Substitutions in an antibody Fv designed against a HicB family protein

Target, a HicB family protein from Solidesulfovibrio magneticus (possibly a single domain): MKYKDFIGEFEYDAEAKFFHGRVVNIRDTVTFEGASASELEQALTDSVEDYLEFCRDLGREPDKPFSGKFN

Starting Fv, heavy chain (HC) and light chain (LC): VH: EVQLQQSGPELVRPGASMKISCKASGYRFTNYDMNWVKQSHGKNLEWIGLIETFYGGTSYNQKFKGKATLTVDKSSSTAYMELLSLTSEDSAVYYCARTALYGPSGLSAIYWGQGTTLTVSS VL: QAVVTQESALTTSPGETVTLTCRSSTGAVADRYDPNWVQEKPDHLFTGLIGGTSNRLPGVPARFSGSLIGDKAALTITGAQTEDEAIYFCALITEDYMVFGGGTKLTVL

Predicted starting complex, target first:
């Protein structure tokens, strides 16, 4: 699952009965959660946008998503 | 913009319980922990606990276990703290505070509510 | 739980540089924590100044800077102003908890 080159991976937490996700192609920790695929997509989008806004507010460059031929 | 709106000041009798609310706006409520902080007479700050707003999991300062109970209502983006068995020692200003932590780059911030004054009197 | 120590009071004059420090009983602050600095002005007005050691929060004047000095977190005010008279708290945060210093009362003549 992907938003603006940020790659989200997720797994099911059977105890909580929700999916827990994280962005896997950056060093900073960005997480998202949802009970369905559509909730996870929206949660990824919202969490990435919150992260980008936080970086802008602090005058910091966000981590660039690792991309390209070799990962 | 991140905003945390707390419920208004309260005057309560000893032995009562009381619940303070903290309504969040301007961000995805379930993505961030909500913390509660006590500012007692003499202006010291004490961390009471946090709640993971998506799961409802809690972490408490040992001093406040049995005193404070943290909950959330995700549908209204509202966090709550209930204080039990009130005494004059519980008279203080209480804050909700949202933490953001983004990992190893040291990106963090704390956003504060306006505070709720609690007065416990006989 | 860590004991977080700050100077209880400091006095400076307008235009001078002053540095406040924050020490953890557990060792070097940055080993375990993301240090934050918070200003309290009268009537419980809390304003975040610094997050993550050195990052100024939006709207914070450039005269405020954060750093590490040895094992301690530091807040430096370069060219202090009379409106900087306040109480300054160090807040050390993790994913699981936060802990506060006792606050430094800064007086500006």
């Amino acid at each position: 699952m992907k938003y603006k080159d940020f790659i989200g991976e997720f797994e099911y937490d059977a105890e909580a009965k929700f999916f827990h996700g994280r962005v896997v192609n950056i060093r900073d920790t960005v997480t998202f959660e949802g009970a369905s695929a559509s909730e996870l997509e929206q949660a990824l989008t919202d969490s990435v946008e919150d992260y980008l806004e936080f970086c802008r507010d602090l005058g910091r460059e966000p981590d660039k998503p690792f991309s390209g031929k070799f990962n | 913009e991140v905003q945390l709106q707390q419920s208004g000041p309260e005057l309560v009798r000893p032995g009562a319980s009381m619940k303070i609310s903290c309504k969040a706006s301007g961000y995805r409520f379930t993505n961030y922990d909500m913390n509660w902080v006590k500012q007692s007479h003499g202006k010291n700050l004490e961390w009471i606990g946090l709640i993971e707003t998506f799961y409802g999991g809690t972490s408490y300062n040992q001093k406040f276990k049995g005193k404070a109970t943290l909950t959330v209502d995700k549908s209204s983006s509202t966090a709550y703290m209930e204080l039990l068995s009130l005494t004059s020692e519980d008279s203080a200003v209480y804050y909700c505070a949202r933490t953001a932590l983004y990992g190893p780059s040291g990106l963090s911030a704390i956003y504060w509510g306006q505070g709720t004054t609690l007065t416990v009197s006989s | 739980q860590a004991v977080v120590t700050q100077e209880s009071a400091l006095t400076t004059s307008p235009g001078e540089t002053v540095t406040l420090t924050c020490r953890s009983s557990t060792g070097a602050v940055a080993d375990r924590y993301d240090p934050n600095w918070v200003q309290e002005k009268p009537d419980h007005l809390f304003t975040g100044l610094i997050g993550g050691t050195s990052n100024r929060l939006p709207g914070v004047p450039a005269r405020f800077s954060g750093s590490l000095i040895g094992d301690k977190a530091a807040l430096t005010i370069t060219g202090a102003q009379t409106e900087d008279e306040a109480i300054y708290f160090c807040a050390l945060i993790t994913e699981d908890y936060m802990v506060f210093g006792g606050g430094t009362k800064l007086t500006v003549l």

The site spanned a helical stretch of the target from E39 to L58, strand residues including D13, F18 and F32 to G34, and loops including R27 to V30. In the starting design, CDR-H1 lay against target A43, D46, S47 and D50, and CDR-H2 against A16, F18, E33 and G34. CDR-H3 ran along R27 to V30 and reached Y51, F54 and R60, while CDR-L2 met D57, L58 and R60. Numbering is sequential along each chain, and binder residues carry an HC or LC prefix.

All structures and binding outcomes here were model predictions, and experiments might show otherwise. Each trial was compared with the parent sequence, meaning the best design up to that point.

Trial 1 made HC A100F and HC G103L, both in CDR-H3, and scored above the parent sequence. The alanine had only grazed target F54, whereas phenylalanine packed against it. The leucine formed a backbone-to-backbone hydrogen bond with target T29, which glycine had hardly reached, and HC P104 gained contact with target D28. Added aromatic packing or a better seated loop could each explain the gain. Both substitutions were carried forward.

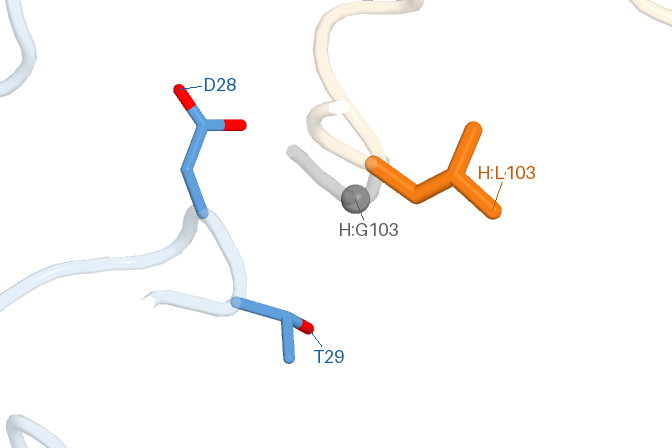
HC G103L beside target D28 and T29, with the old side chain in gray, the new one in orange and target residues in blue. Here and below, any dashes link polar atoms that lie close in one sampled model; the description keeps to bonds found in a majority of the models.

Trial 2, HC Y102D, scored far below the parent sequence. This CDR-H3 tyrosine had rested on target V30, Y51 and F54, and with aspartate the model could not place the Fv reliably. A short, charged side chain probably could not cover that hydrophobic patch and would be costly to bury there.

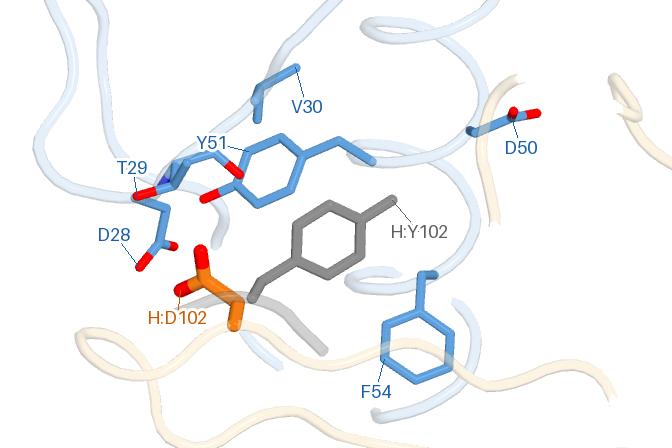
HC Y102D, overlaid on the parent pose, with target D28, T29, V30, D50, Y51 and F54.

Trial 3 combined HC F54N in CDR-H2 with HC P104G in CDR-H3 and fell far below the parent sequence. The phenylalanine had packed on target F18, E33, G34 and E39, and the proline on R27 and D28. The variant had no dependable binding geometry. Lost nonpolar surface and a more flexible loop were both plausible causes, and the trial did not separate them.

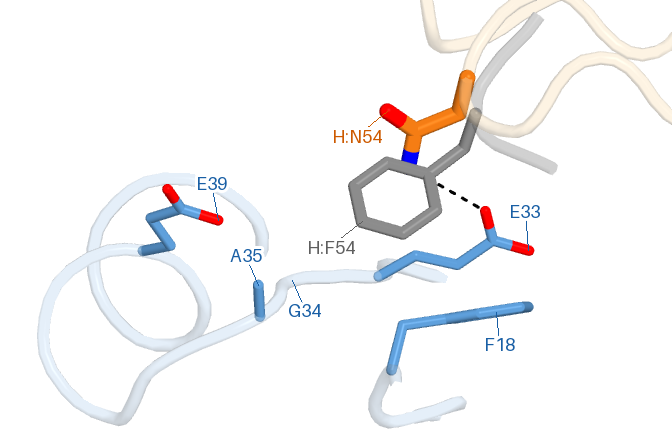
HC F54N with target F18, E33, G34, A35 and E39.

In trial 4, HC Y32M with HC L107H scored below the parent sequence. The CDR-H1 tyrosine had packed on target D50 and hydrogen bonded to it, while the CDR-H3 leucine had lain against F54, L58 and R60. The variant's placement was uncertain. Methionine lacks the hydroxyl for that bond, and histidine is more polar than leucine, so either could have contributed.

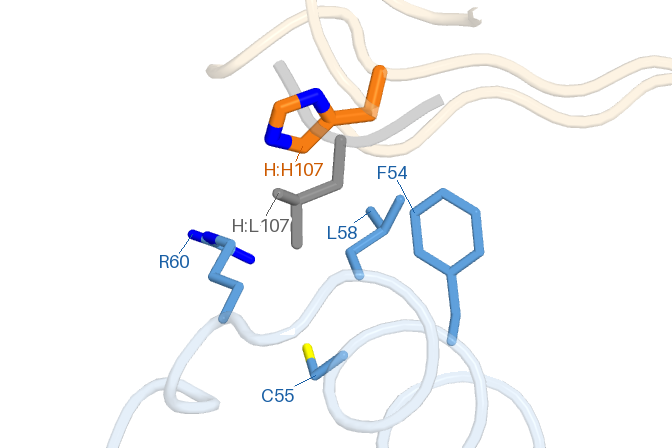
HC L107H with target F54, C55, L58 and R60.

HC R28T, in trial 5, also came in below the parent sequence. The CDR-H1 arginine had stretched along target Q42, A43 and D46, making a salt bridge with D46. Threonine still touched D46 and hydrogen bonded to it, but no longer packed on the other residues. A short neutral side chain apparently could not replace the arginine's reach and charge.

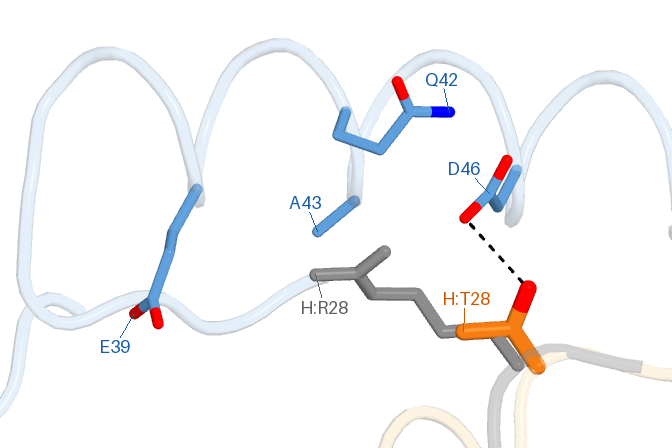
HC R28T with target E39, Q42, A43 and D46.

Trial 6 paired HC F54L with LC P58N and scored far below the parent sequence. HC F54 had covered the patch around target F18, and the CDR-L2 proline had packed on target D57. No trustworthy pose emerged. One substitution removed an aromatic ring and the other a backbone constraint, and this trial alone could not say which mattered.

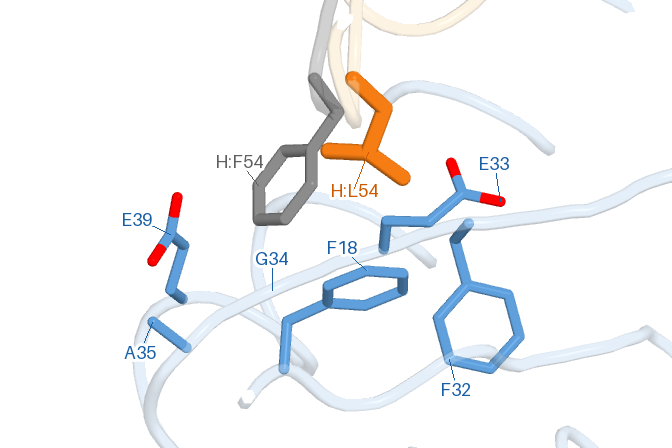
HC F54L, overlaid on the parent pose, with target F18, F32, E33, G34, A35 and E39.

With HC L103F and HC A109L, trial 7 landed far below the parent sequence. The leucine had bonded to target T29 through its backbone, and the alanine had packed on target F54. The model could not settle on a placement for the variant. Both substitutions enlarged CDR-H3 side chains, so crowding was a possible cause, though neither was tested alone.

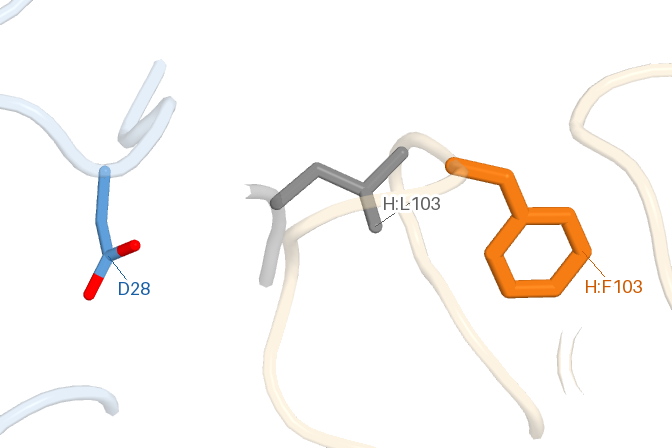
HC L103F, overlaid on the parent pose, with target D28.

Trial 8 made HC F54L alone and scored about level with the parent sequence, which was retained. Leucine kept the packing on target F18, E33 and G34 and gave up only E39, suggesting that this patch did not require an aromatic ring. It also implicated LC P58N in the drop in trial 6, either by itself or together with the leucine.

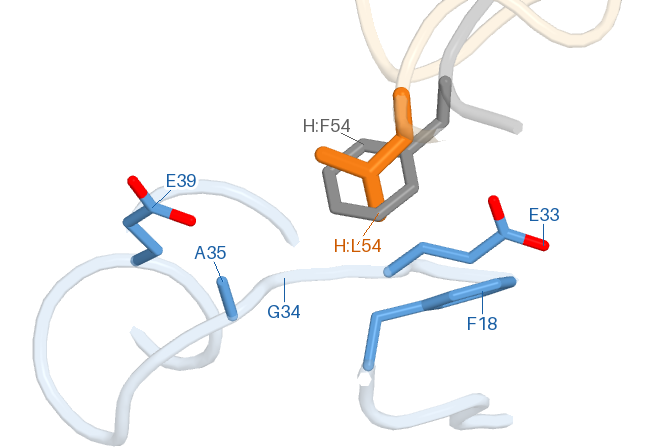
HC F54L with target F18, E33, G34, A35 and E39.

Trial 9, HC Y55L with LC R56L, roughly tied the parent sequence and was not carried forward. In CDR-H2, the tyrosine had packed on target F18, and leucine touched both F18 and A16. At LC position 56, in CDR-L2, old and new side chains alike only brushed target L58. Both positions appeared tolerant, although offsetting effects could not be excluded.

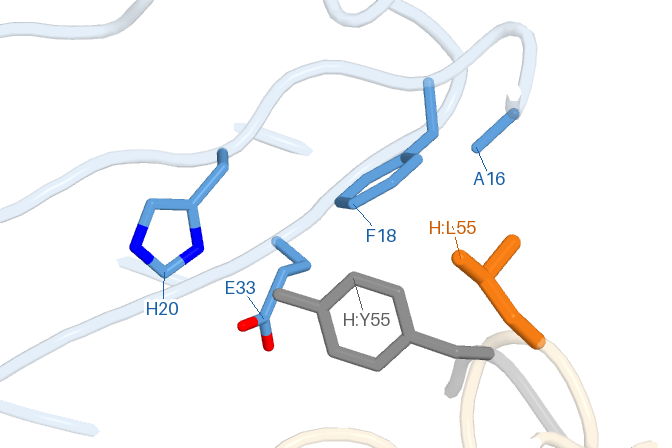
HC Y55L with target A16, F18, H20 and E33.

Trial 10 brought together HC Y32R, HC Y102N and HC S105H, and scored far below the parent sequence. The tyrosines had engaged target D50 and the V30, Y51 and F54 patch, respectively, and the CDR-H3 serine had hydrogen bonded to D28 through both backbone and side chain. The resulting pose was unreliable. The loss agreed with trial 2 in suggesting that HC position 102 needed a large ring, but the other substitutions may have shared responsibility.

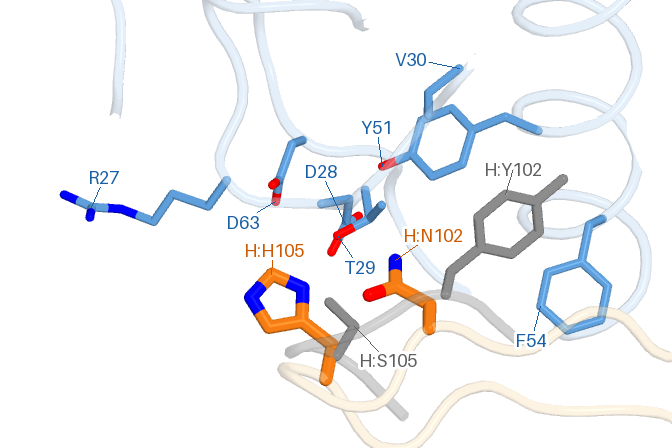
HC Y102N and HC S105H with target R27, D28, T29, V30, Y51, F54 and D63.

HC F54D and HC L103G put trial 11 far below the parent sequence. The parent's packing around target F18 and backbone bond to T29 could not be followed in the variant, whose docking was uncertain. Aspartate would bring negative charge near target E33 and E39, and glycine, a return to the starting residue, may have loosened CDR-H3. Their shares were unresolved.

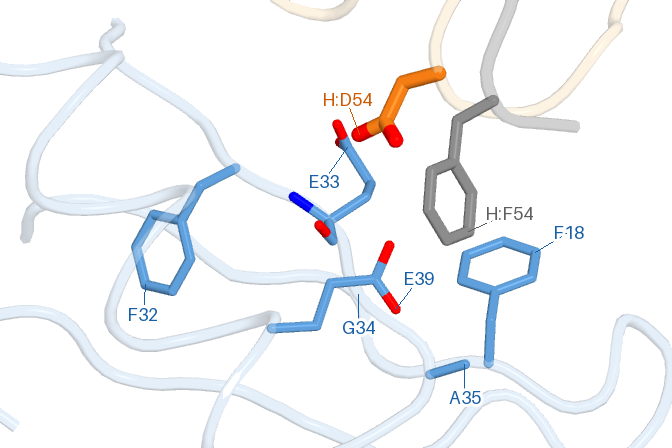
HC F54D, overlaid on the parent pose, with target F18, F32, E33, G34, A35 and E39.

Trial 12 made HC N31D and scored far below the parent sequence. In the parent, this CDR-H1 asparagine had only skimmed target A43, D46 and S47, so lost contacts hardly explained why the variant had no convincing pose. Aspartate is almost the same size, which pointed to repulsion from target D46 and perhaps D50.

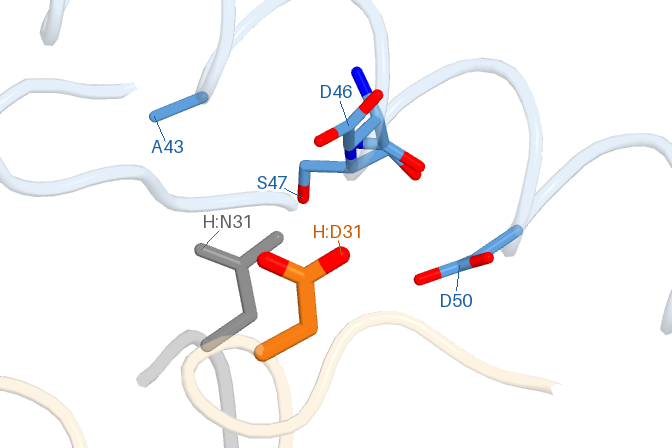
HC N31D, overlaid on the parent pose, with target A43, D46, S47 and D50.

Trial 13 combined HC Y55S, HC L103R and HC Y111N, and scored far above the parent sequence. Serine lost the tyrosine's steady packing on target F18, and asparagine lost a marginal CDR-H3 contact with target F54. Arginine kept the backbone pairing with T29 and added a further backbone hydrogen bond to it. Its charge may have suited nearby target D28, although no salt bridge appeared. The contacts did not explain so large a gain, and no one substitution could be credited. All three were carried forward.

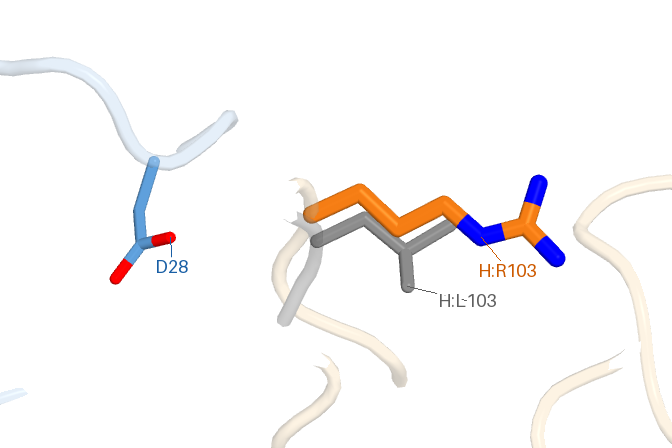
HC L103R with target D28.

HC G57R, in trial 14, scored above the new parent sequence. The CDR-H2 glycine had made no lasting contact with the target, whereas arginine reached target D13 and formed a salt bridge. This added charge pair probably accounted for the improvement, and the substitution was kept.

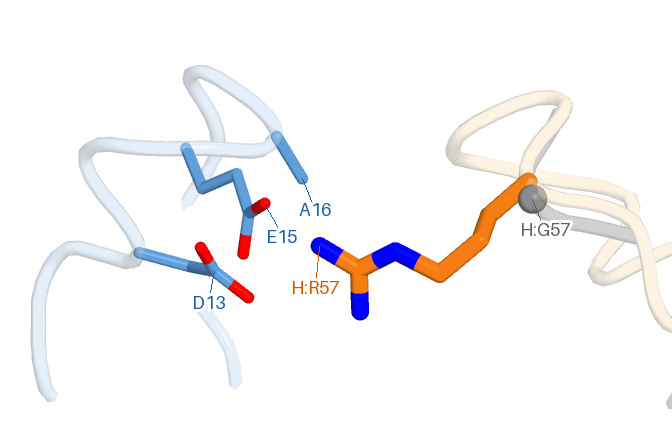
HC G57R with target D13, E15 and A16.

Trial 15 made HC R28S, HC Y32F and HC R103L, and fell far below the parent sequence. Serine still touched target D46 and gained hydrogen bonds to D50, but lost the salt bridge and the packing on Q42 and A43. Phenylalanine packed on D50 without the tyrosine's hydrogen bond. Leucine preserved the backbone bonds to T29, so those did not require arginine. Elsewhere, HC F54 lost contact with target A35, and HC L107 with R60. Removing positive charge from an acidic site was a plausible cause, consistent with trial 5, but was not isolated.

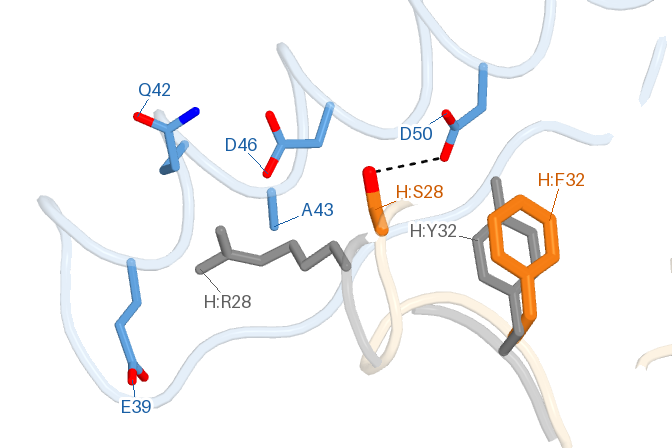
HC R28S and HC Y32F with target E39, Q42, A43, D46 and D50.

The best design came from trial 14. It carried HC Y55S, G57R, A100F, G103R and Y111N, scored far above the starting design, and had a confidently predicted interface.

Its sequence: VH: EVQLQQSGPELVRPGASMKISCKASGYRFTNYDMNWVKQSHGKNLEWIGLIETFSGRTSYNQKFKGKATLTVDKSSSTAYMELLSLTSEDSAVYYCARTFLYRPSGLSAINWGQGTTLTVSS VL: QAVVTQESALTTSPGETVTLTCRSSTGAVADRYDPNWVQEKPDHLFTGLIGGTSNRLPGVPARFSGSLIGDKAALTITGAQTEDEAIYFCALITEDYMVFGGGTKLTVL

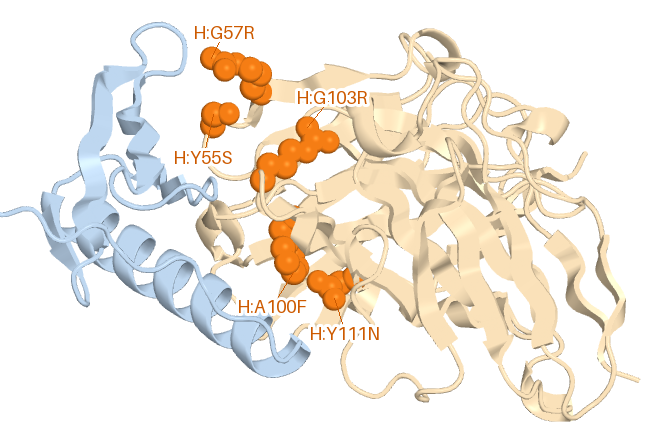
The whole final complex, with the target in pale blue, the binder in pale orange and side chains that differ from the start as orange spheres.

Overall, the predictions favored nonpolar cover for the target's hydrophobic patches and positive charge facing its acidic residues. HC Y102 covered target V30, Y51 and F54, with HC F100, L107 and A109 also packing on F54. The patch at target F18 accepted phenylalanine or leucine at HC position 54. Arginine was favored at HC positions 28 and 57, opposite target D46 and D13. With less direct evidence, the predictions also supported HC R103, P104 and S105 along the target's R27 to T29 loop, HC Y32 bonding to target D50, and LC P58 against target D57.

The clearest things to avoid were aspartate at HC positions 31 and 102 and trading HC R28 for a short neutral residue. Polar residues at HC position 54 and extra bulk at HC position 109 were also suspect, but were tried only alongside other substitutions.